# Side-chain replacements in a nanobody against a MADF domain-containing protein

The target was a MADF domain-containing protein from Araneoidea.

Target sequence: MINSETLIALVHSNPELWDVGNMNYPNKSRRLKAWVCIAEKLGVTVEAAKSRWTNLRDLFRRELKKTLRMVKETGDPNAHEPRWRHFKSMLYLKDQMAKYETANCLQYDESLYPQTILGEP

Starting nanobody, numbered sequentially along the chain: QVQLQESGGGLVQPGGSLRLSCAASGSISSFNIIGWYRQTPGNQRELVATIIFGAFPHYADSLKGRFTISRENAENTVYLQMNSLKPEDTAIYYCKYLELGYGGPSKSYWGQGTQVTVSS

Predicted structure:
């Protein structure tokens, strides 16, 4: 059982894992060391921590895209409030996600979001 | 307890440009939507542009490509760059700060407005 808020905070503290502008972002050795440290603090395997993070990041992206779409379609910024419990704590990703919306796919893809998030406390 | 300080309005010739600013102070949350609305006499305020969570701009369709909303890094100041101004852009421009509730009610605050007049 992984505490998602703890994982979110730990990843935030290791910018090489999420900030594409960090000089160590492409450094596989530094990223592995960060994941080992995170996994030890959580009491889980590196694979479990990385898998959970991938799920959380994809759910954040999905909720963000839904919010932006609803604002665009209604013209009302009040039309959709993100309700996913981890959305606010993951907002530190917003600038990286804004860059992705320009350079990558902005389309919603539900096939990328496994169900493991639903087992969270 | 958010205060909004607007500036940058004024008189400009058709085809000209203005840059409006909205400085938000007080208990500022990153979970916000800050935007510009405009109003002519006898009409409802209409959306011009918003910046969602400080990172994601959205614009009214009628203003395609002439207006740009942006945020000053490090500070809670939002700008509206208005180019190629037309007489129909004449209005009072209001800044709005909306803080979305996380399971609770949202909170909104309006600025006092700044007049933009586009005439020959």
């Amino acid at each position: 059982m992984i505490n998602s808020e703890t994982l979110i905070a730990l990843v935030h503290s290791n910018p090489e894992l999420w900030d594409v502008g960090n000089m160590n972002y492409p450094n596989k050795s530094r990223r592995l060391k960060a994941w080992v440290c995170i996994a030890e603090k959580l009491g889980v395997t590196v694979e479990a921590a990385k898998s959970r993070w991938t799920n959380l990041r994809d759910l954040f992206r999905r909720e963000l895209k839904k919010t932006l779409r609803m604002v665009k379609e209604t013209g009302d910024p009040n039309a959709h409030e993100p309700r996913w419990r981890h959305f606010k704590s993951m907002l530190y990703l917003k600038d990286q996600m804004a860059k992705y919306e320009t350079a990558n796919c902005l389309q919603y893809d539900e096939s990328l979001y496994p169900q493991t998030i639903l087992g969270e406390p | 307890q958010v205060q909004l300080q607007e500036s940058g309005g004024g008189l400009v010739q058709p085809g000209g440009s203005l840059r409006l600013s909205c400085a938000a102070s007080g208990s500022i949350s990153s979970f916000n939507i800050i935007g510009w609305y405009r109003q002519t006499p006898g009409n409802q305020r209409e959306l011009v542009a918003t910046i969602i969570f400080g990172a994601f701009p959205h614009y009214a369709d009628s203003l395609k490509g002439r207006f740009t909303i942006s945020r000053e890094n490090a500070e809670n100041t939002v700008y509206l760059q208005m180019n190629s101004l037309k007489p129909e852009d004449t209005a009072i421009y209001y800044c709005k700060y909306l803080e979305l509730g996380y399971g609770g009610p949202s909170k909104s605050y309006w600025g006092q407005g700044t007049q933009v007049t586009v005439s020959s």

Every structure and every effect on binding described here was predicted by computation, not measured.

## L98Q

The starting nanobody served as the first template. Its CDR3 residue L98 lay against target P77 and N78. When L98Q was introduced, predicted binding held steady, and the template was kept.

Q98 still touched P77 but not N78. Elsewhere, binder Y102 gained contact with target E81, and binder F53 lost contact with target L91. Position 98 apparently tolerated a polar side chain of similar size.

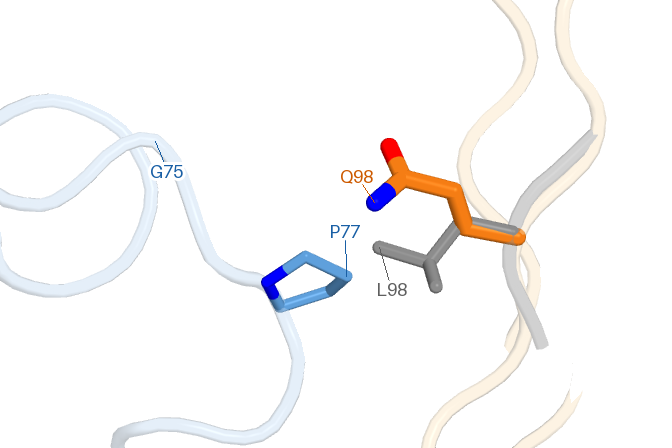
L98Q near target G75 and P77, with the old binder laid onto the new pose, the old side chain gray, the new one orange and target residues blue. The close-ups each come from a single predicted structure, whose polar contacts are dashed; the text follows the consensus of the predictions, so the two can differ.

## A55G

A55, in CDR2, rested on target K94. With A55G, the modelled association seemed to deteriorate, and the replacement was discarded.

The mutant could not be placed reliably on the target. Glycine removes the methyl group and frees the backbone, so lost packing or a looser loop may have been responsible.

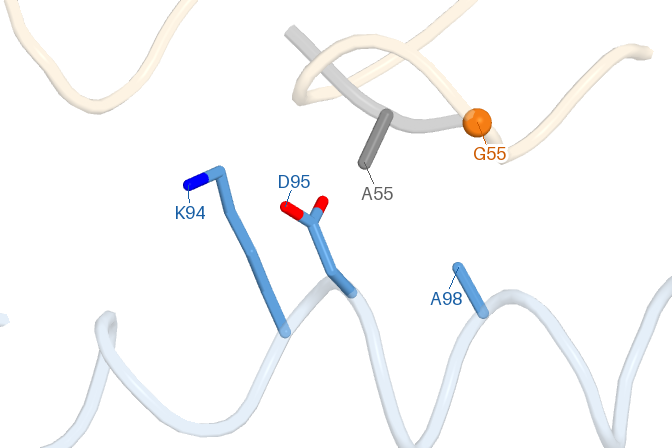
A55G beside target K94, D95 and A98.

## F56W

F56, in CDR2, lay among target L64, L68, K94, M97 and A98, a largely nonpolar helical surface. Predicted affinity after F56W stood below that of the template.

No dependable pose emerged, and the mutant was dropped. Tryptophan is also aromatic, but its larger ring system may have fitted poorly in a site matched to phenylalanine.

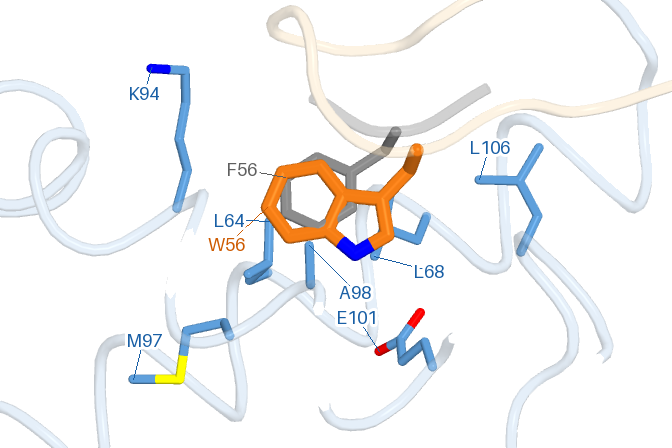
F56W with target L64, L68, K94, M97, A98 and E101.

## F56P and L98I

This mutant altered both F56, at the helical site around target L64 and M97, and L98, beside target P77 and N78. The pair gave looser predicted binding and was not retained.

The binding mode was uncertain. Proline removes the aromatic ring and constrains the backbone, which made it the likelier cause, but a contribution from isoleucine could not be excluded.

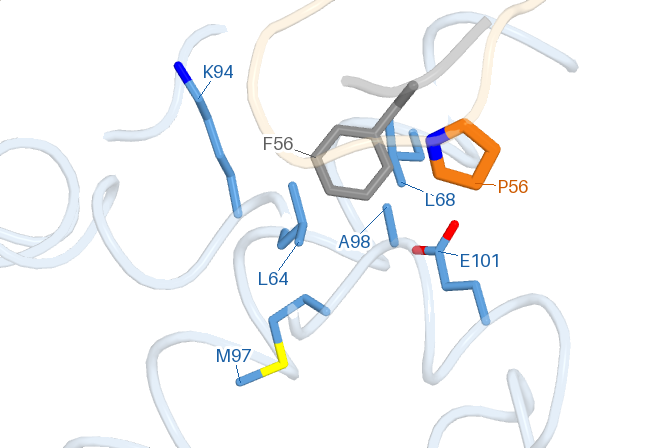
F56P near target L64, L68, K94 and M97, with the mutant superimposed on the template's pose.

## F31V and F53I

F31 in CDR1 and F53 in CDR2 both contacted target F87 and L91, and F53 also reached L64 and T67. With F31V and F53I, the computed association appeared to weaken, so the template remained.

No reliable complex was obtained. Smaller, branched side chains probably covered this hydrophobic patch less fully than the rings had, although the two effects could not be separated.

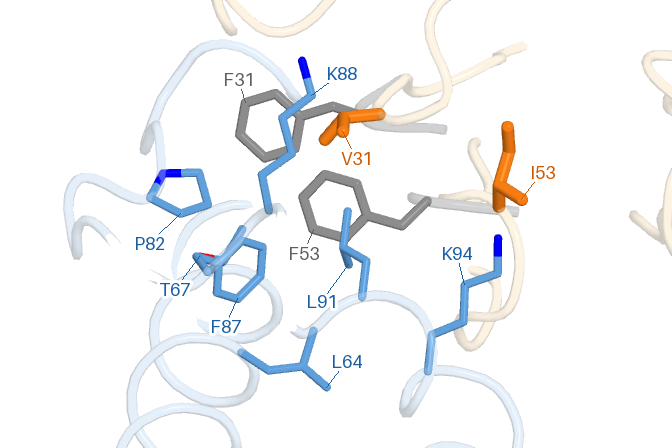
F31V and F53I near target L64, T67, F87 and L91, with the mutant superimposed on the template's pose.

## I52F

I52, in CDR2, sat against target L68 and V71. Modelled affinity after I52F fell below the template's, and the replacement was rejected.

The mutant's position on the target was unresolved. Phenylalanine preserved the hydrophobic character, so its bulk and rigid shape were the more plausible difficulty.

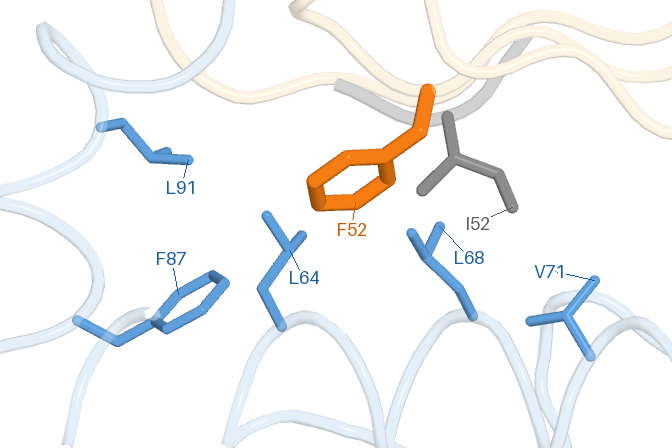
I52F near target L64, L68 and V71, with the mutant superimposed on the template's pose.

## F31Y

Binder F31 contacted target F87 and L91. Introducing F31Y left predicted binding about the same, and the template was unchanged.

Y31 kept these neighbors and also touched target P82 and K88, while binder Y102 lost its backbone hydrogen bond to target E81. The added hydroxyl seemed to be accommodated, and the gains and loss may have offset each other.

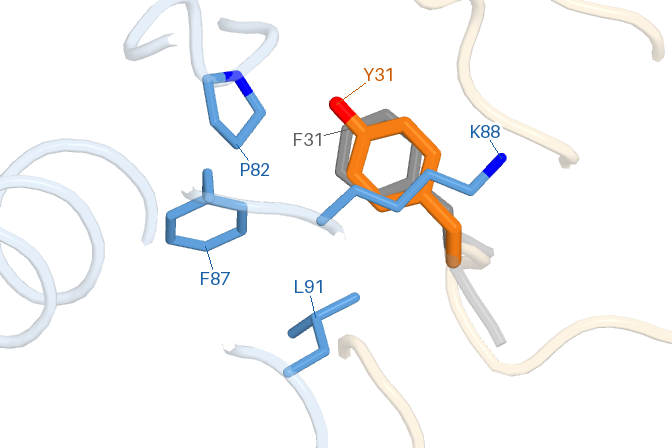
F31Y with target P82, F87, K88 and L91.

## I52V and G101N

I52 contacted target L68 and V71, whereas G101 in CDR3 only grazed target E81. With I52V and G101N, the modelled association seemed to hold. Neither was carried forward.

V52 retained both partners, suggesting that this site accepted a smaller branched residue more readily than a ring. N101 remained marginal to the interface. The backbone hydrogen bonds from binder Y102 and G103 to E81 disappeared without an evident net cost.

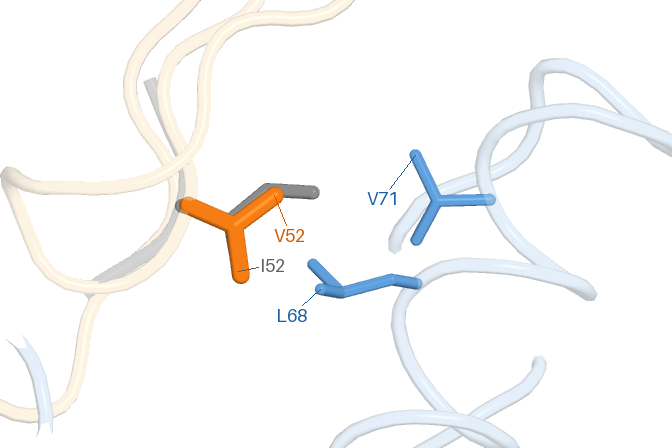
I52V against target L68 and V71.

## S29K and F56Y

S29, in CDR1, had no consistent contact with the target, while F56 occupied the site lined by target L64, L68 and M97. Predicted affinity after S29K and F56Y was lower than the template's, and both were discarded.

No trustworthy pose was found. Burying a tyrosine hydroxyl among nonpolar groups could have been costly, but the new lysine's role was not tested separately.

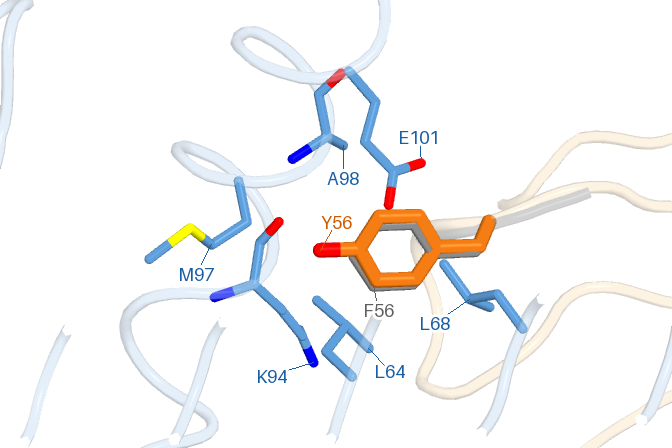
F56Y near target L64, L68, K94 and M97, with the mutant superimposed on the template's pose.

## F53D

Binder F53 covered target L64, T67, F87 and L91. When F53D was introduced, predicted binding loosened, and the template was kept.

The model gave no settled arrangement for the complex. Aspartate probably sacrificed the ring's packing while bringing a charge, which is costly to strip of water, to a hydrophobic patch.

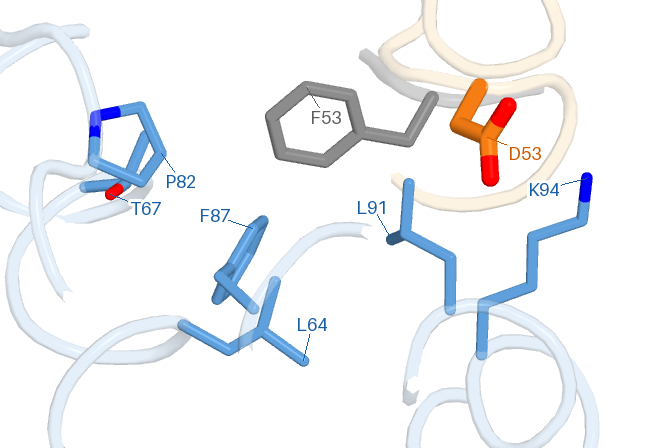
F53D near target L64, T67, F87 and L91, with the mutant superimposed on the template's pose.

## G101R

Binder G101 lay just within reach of target E81. With G101R, the computed association appeared unchanged, and the replacement was not adopted.

R101 formed no lasting target contact, and the backbone hydrogen bonds from binder Y102 and G103 to E81 were again lost. A positive charge near the glutamate was apparently of little use without a geometry that allowed pairing.

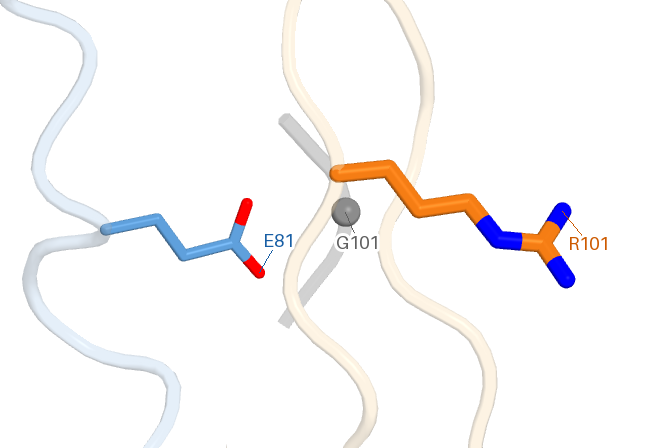
G101R and target E81.

## F56M

The ring of binder F56 met target L64, L68, K94, M97 and A98. Expected affinity after F56M stood below that of the template, which was retained.

This mutant also lacked a reliable pose. Methionine is hydrophobic but flexible and not flat. Together with the other replacements here, the result suggested that the site depended on phenylalanine's particular shape.

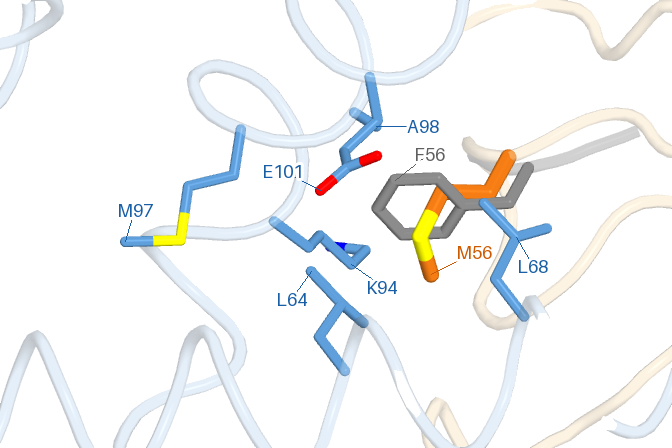
F56M with target L64, L68, K94, M97 and A98.

## F53W and G104M

F53 lay on the patch around target F87 and L91, and G104 in CDR3 scarcely reached target E81. Introducing F53W and G104M gave weaker predicted binding, and neither was kept.

The complex could not be modelled with confidence. Tryptophan may have crowded the patch, or the loss of glycine may have restricted CDR3. The mutant did not distinguish these possibilities.

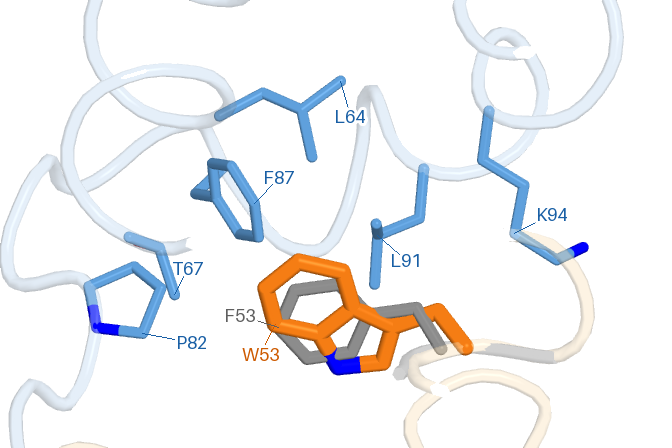
F53W with target L64, T67, F87 and L91.

## A55V

Binder A55 presented its methyl group to target K94. With A55V, the modelled association seemed to improve, and this mutant became the template.

V55 still contacted K94. In CDR3, binder S106 gained a hydrogen bond to target E81, while the backbone bonds from Y102 and G103 to E81 were lost. The ordering of glycine, alanine and valine suggested a benefit from more nonpolar surface against the lysine's hydrocarbon chain, or from a stiffer loop, though the contacts alone did not establish either.

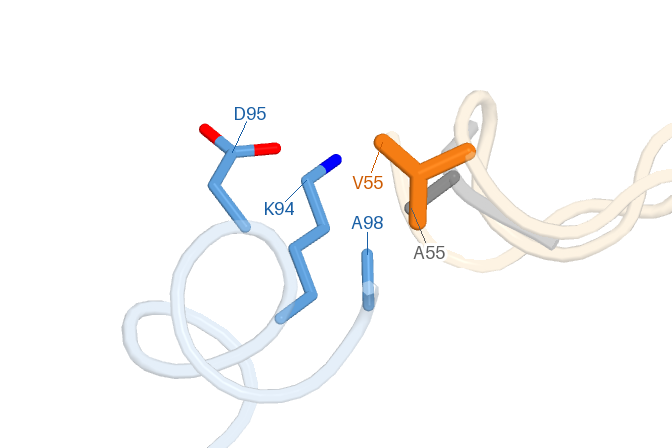
A55V beside target K94, D95 and A98.

## L100Y and S106R

In CDR3 of the V55 template, L100 only brushed target P77, E81 and P82, and S106 was hydrogen-bonded to E81. Predicted affinity after L100Y and S106R stood far above that of the template, and both were carried forward.

Y100 hydrogen-bonded to the backbone of target P77 and H80 and lay against E81 and P82. R106 formed a salt bridge with E81 and rested on target N78, hydrogen-bonding to its side chain and backbone. The backbones of binder G101 and Y102 also gained hydrogen bonds to E81. Binder F31 shifted from target P82 and F87 toward K94, and binder F53 lost contact with target T67.

The longer polar side chains probably anchored CDR3 to this stretch of the target, which offered both accessible backbone and a negative charge. Neither replacement was tested alone, so the gain belonged to the pair.

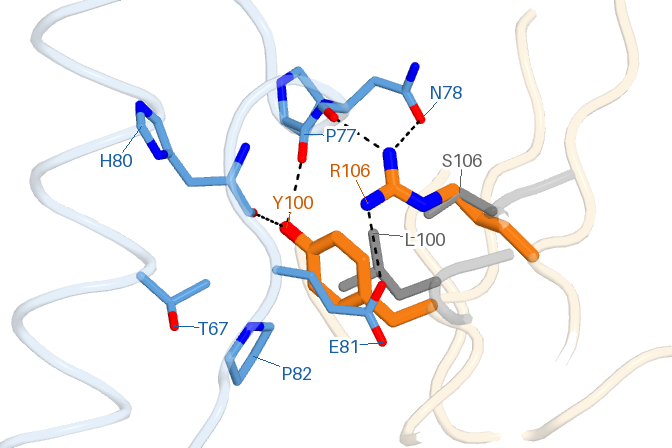
L100Y and S106R with target P77, N78, H80, E81 and P82.

## F31Y with V55, Y100 and R106

In this template, binder F31 contacted target L91 and K94. When F31Y was introduced, predicted binding tightened, and the replacement was kept.

Y31 had the same partners and no identified new hydrogen bond, so the contacts did not explain the gain. The replacement had been neutral in the starting nanobody, which suggested that its value depended on the ring's altered surroundings.

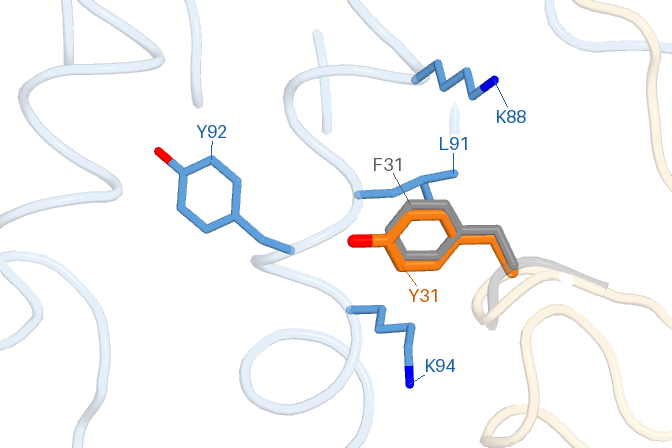
F31Y with target K88, L91, Y92 and K94.

## Final design

The best design carried F31Y, A55V, L100Y and S106R. Its interface was modelled with confidence, and its predicted binding was far stronger than that of the starting nanobody.

Final sequence: QVQLQESGGGLVQPGGSLRLSCAASGSISSYNIIGWYRQTPGNQRELVATIIFGVFPHYADSLKGRFTISRENAENTVYLQMNSLKPEDTAIYYCKYLEYGYGGPRKSYWGQGTQVTVSS

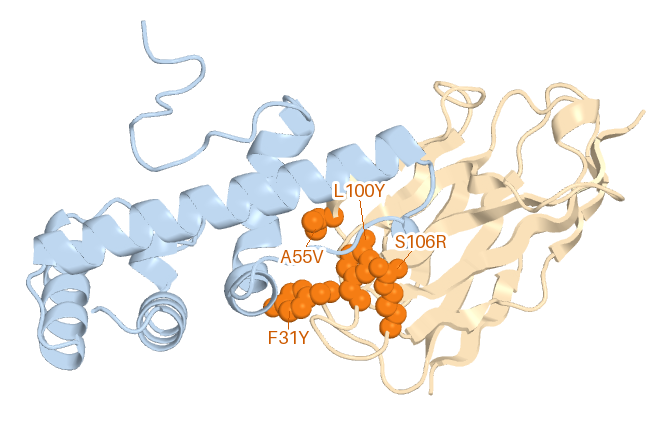
The final complex, with the target pale blue, the binder pale orange and side chains that differ from the start shown as orange spheres.

## What the predictions favored

On the target's helices, the predictions favored closely fitted hydrophobic side chains from CDR2. Binder F56 lay against target L64, L68, M97 and A98, and binder F53 against L64, F87 and L91. Every mutant that altered either phenylalanine fared worse, although several carried a second replacement. Position 52 suited isoleucine or valine against target L68 and V71, position 55 favored valine near K94 and A98, and position 31 favored tyrosine near L91 and K94 once the other replacements were present.

From target P77 to P82, the predictions favored CDR3 side chains able to make well-placed polar contacts. Binder Y100 reached the target backbone, and its companion R106 engaged N78 and E81. Positions 98 and 101 tolerated polar replacements without benefit.

The choices to avoid, by these predictions, were replacing F56, putting aspartate in place of F53, enlarging position 52 to phenylalanine and reducing position 55 to glycine.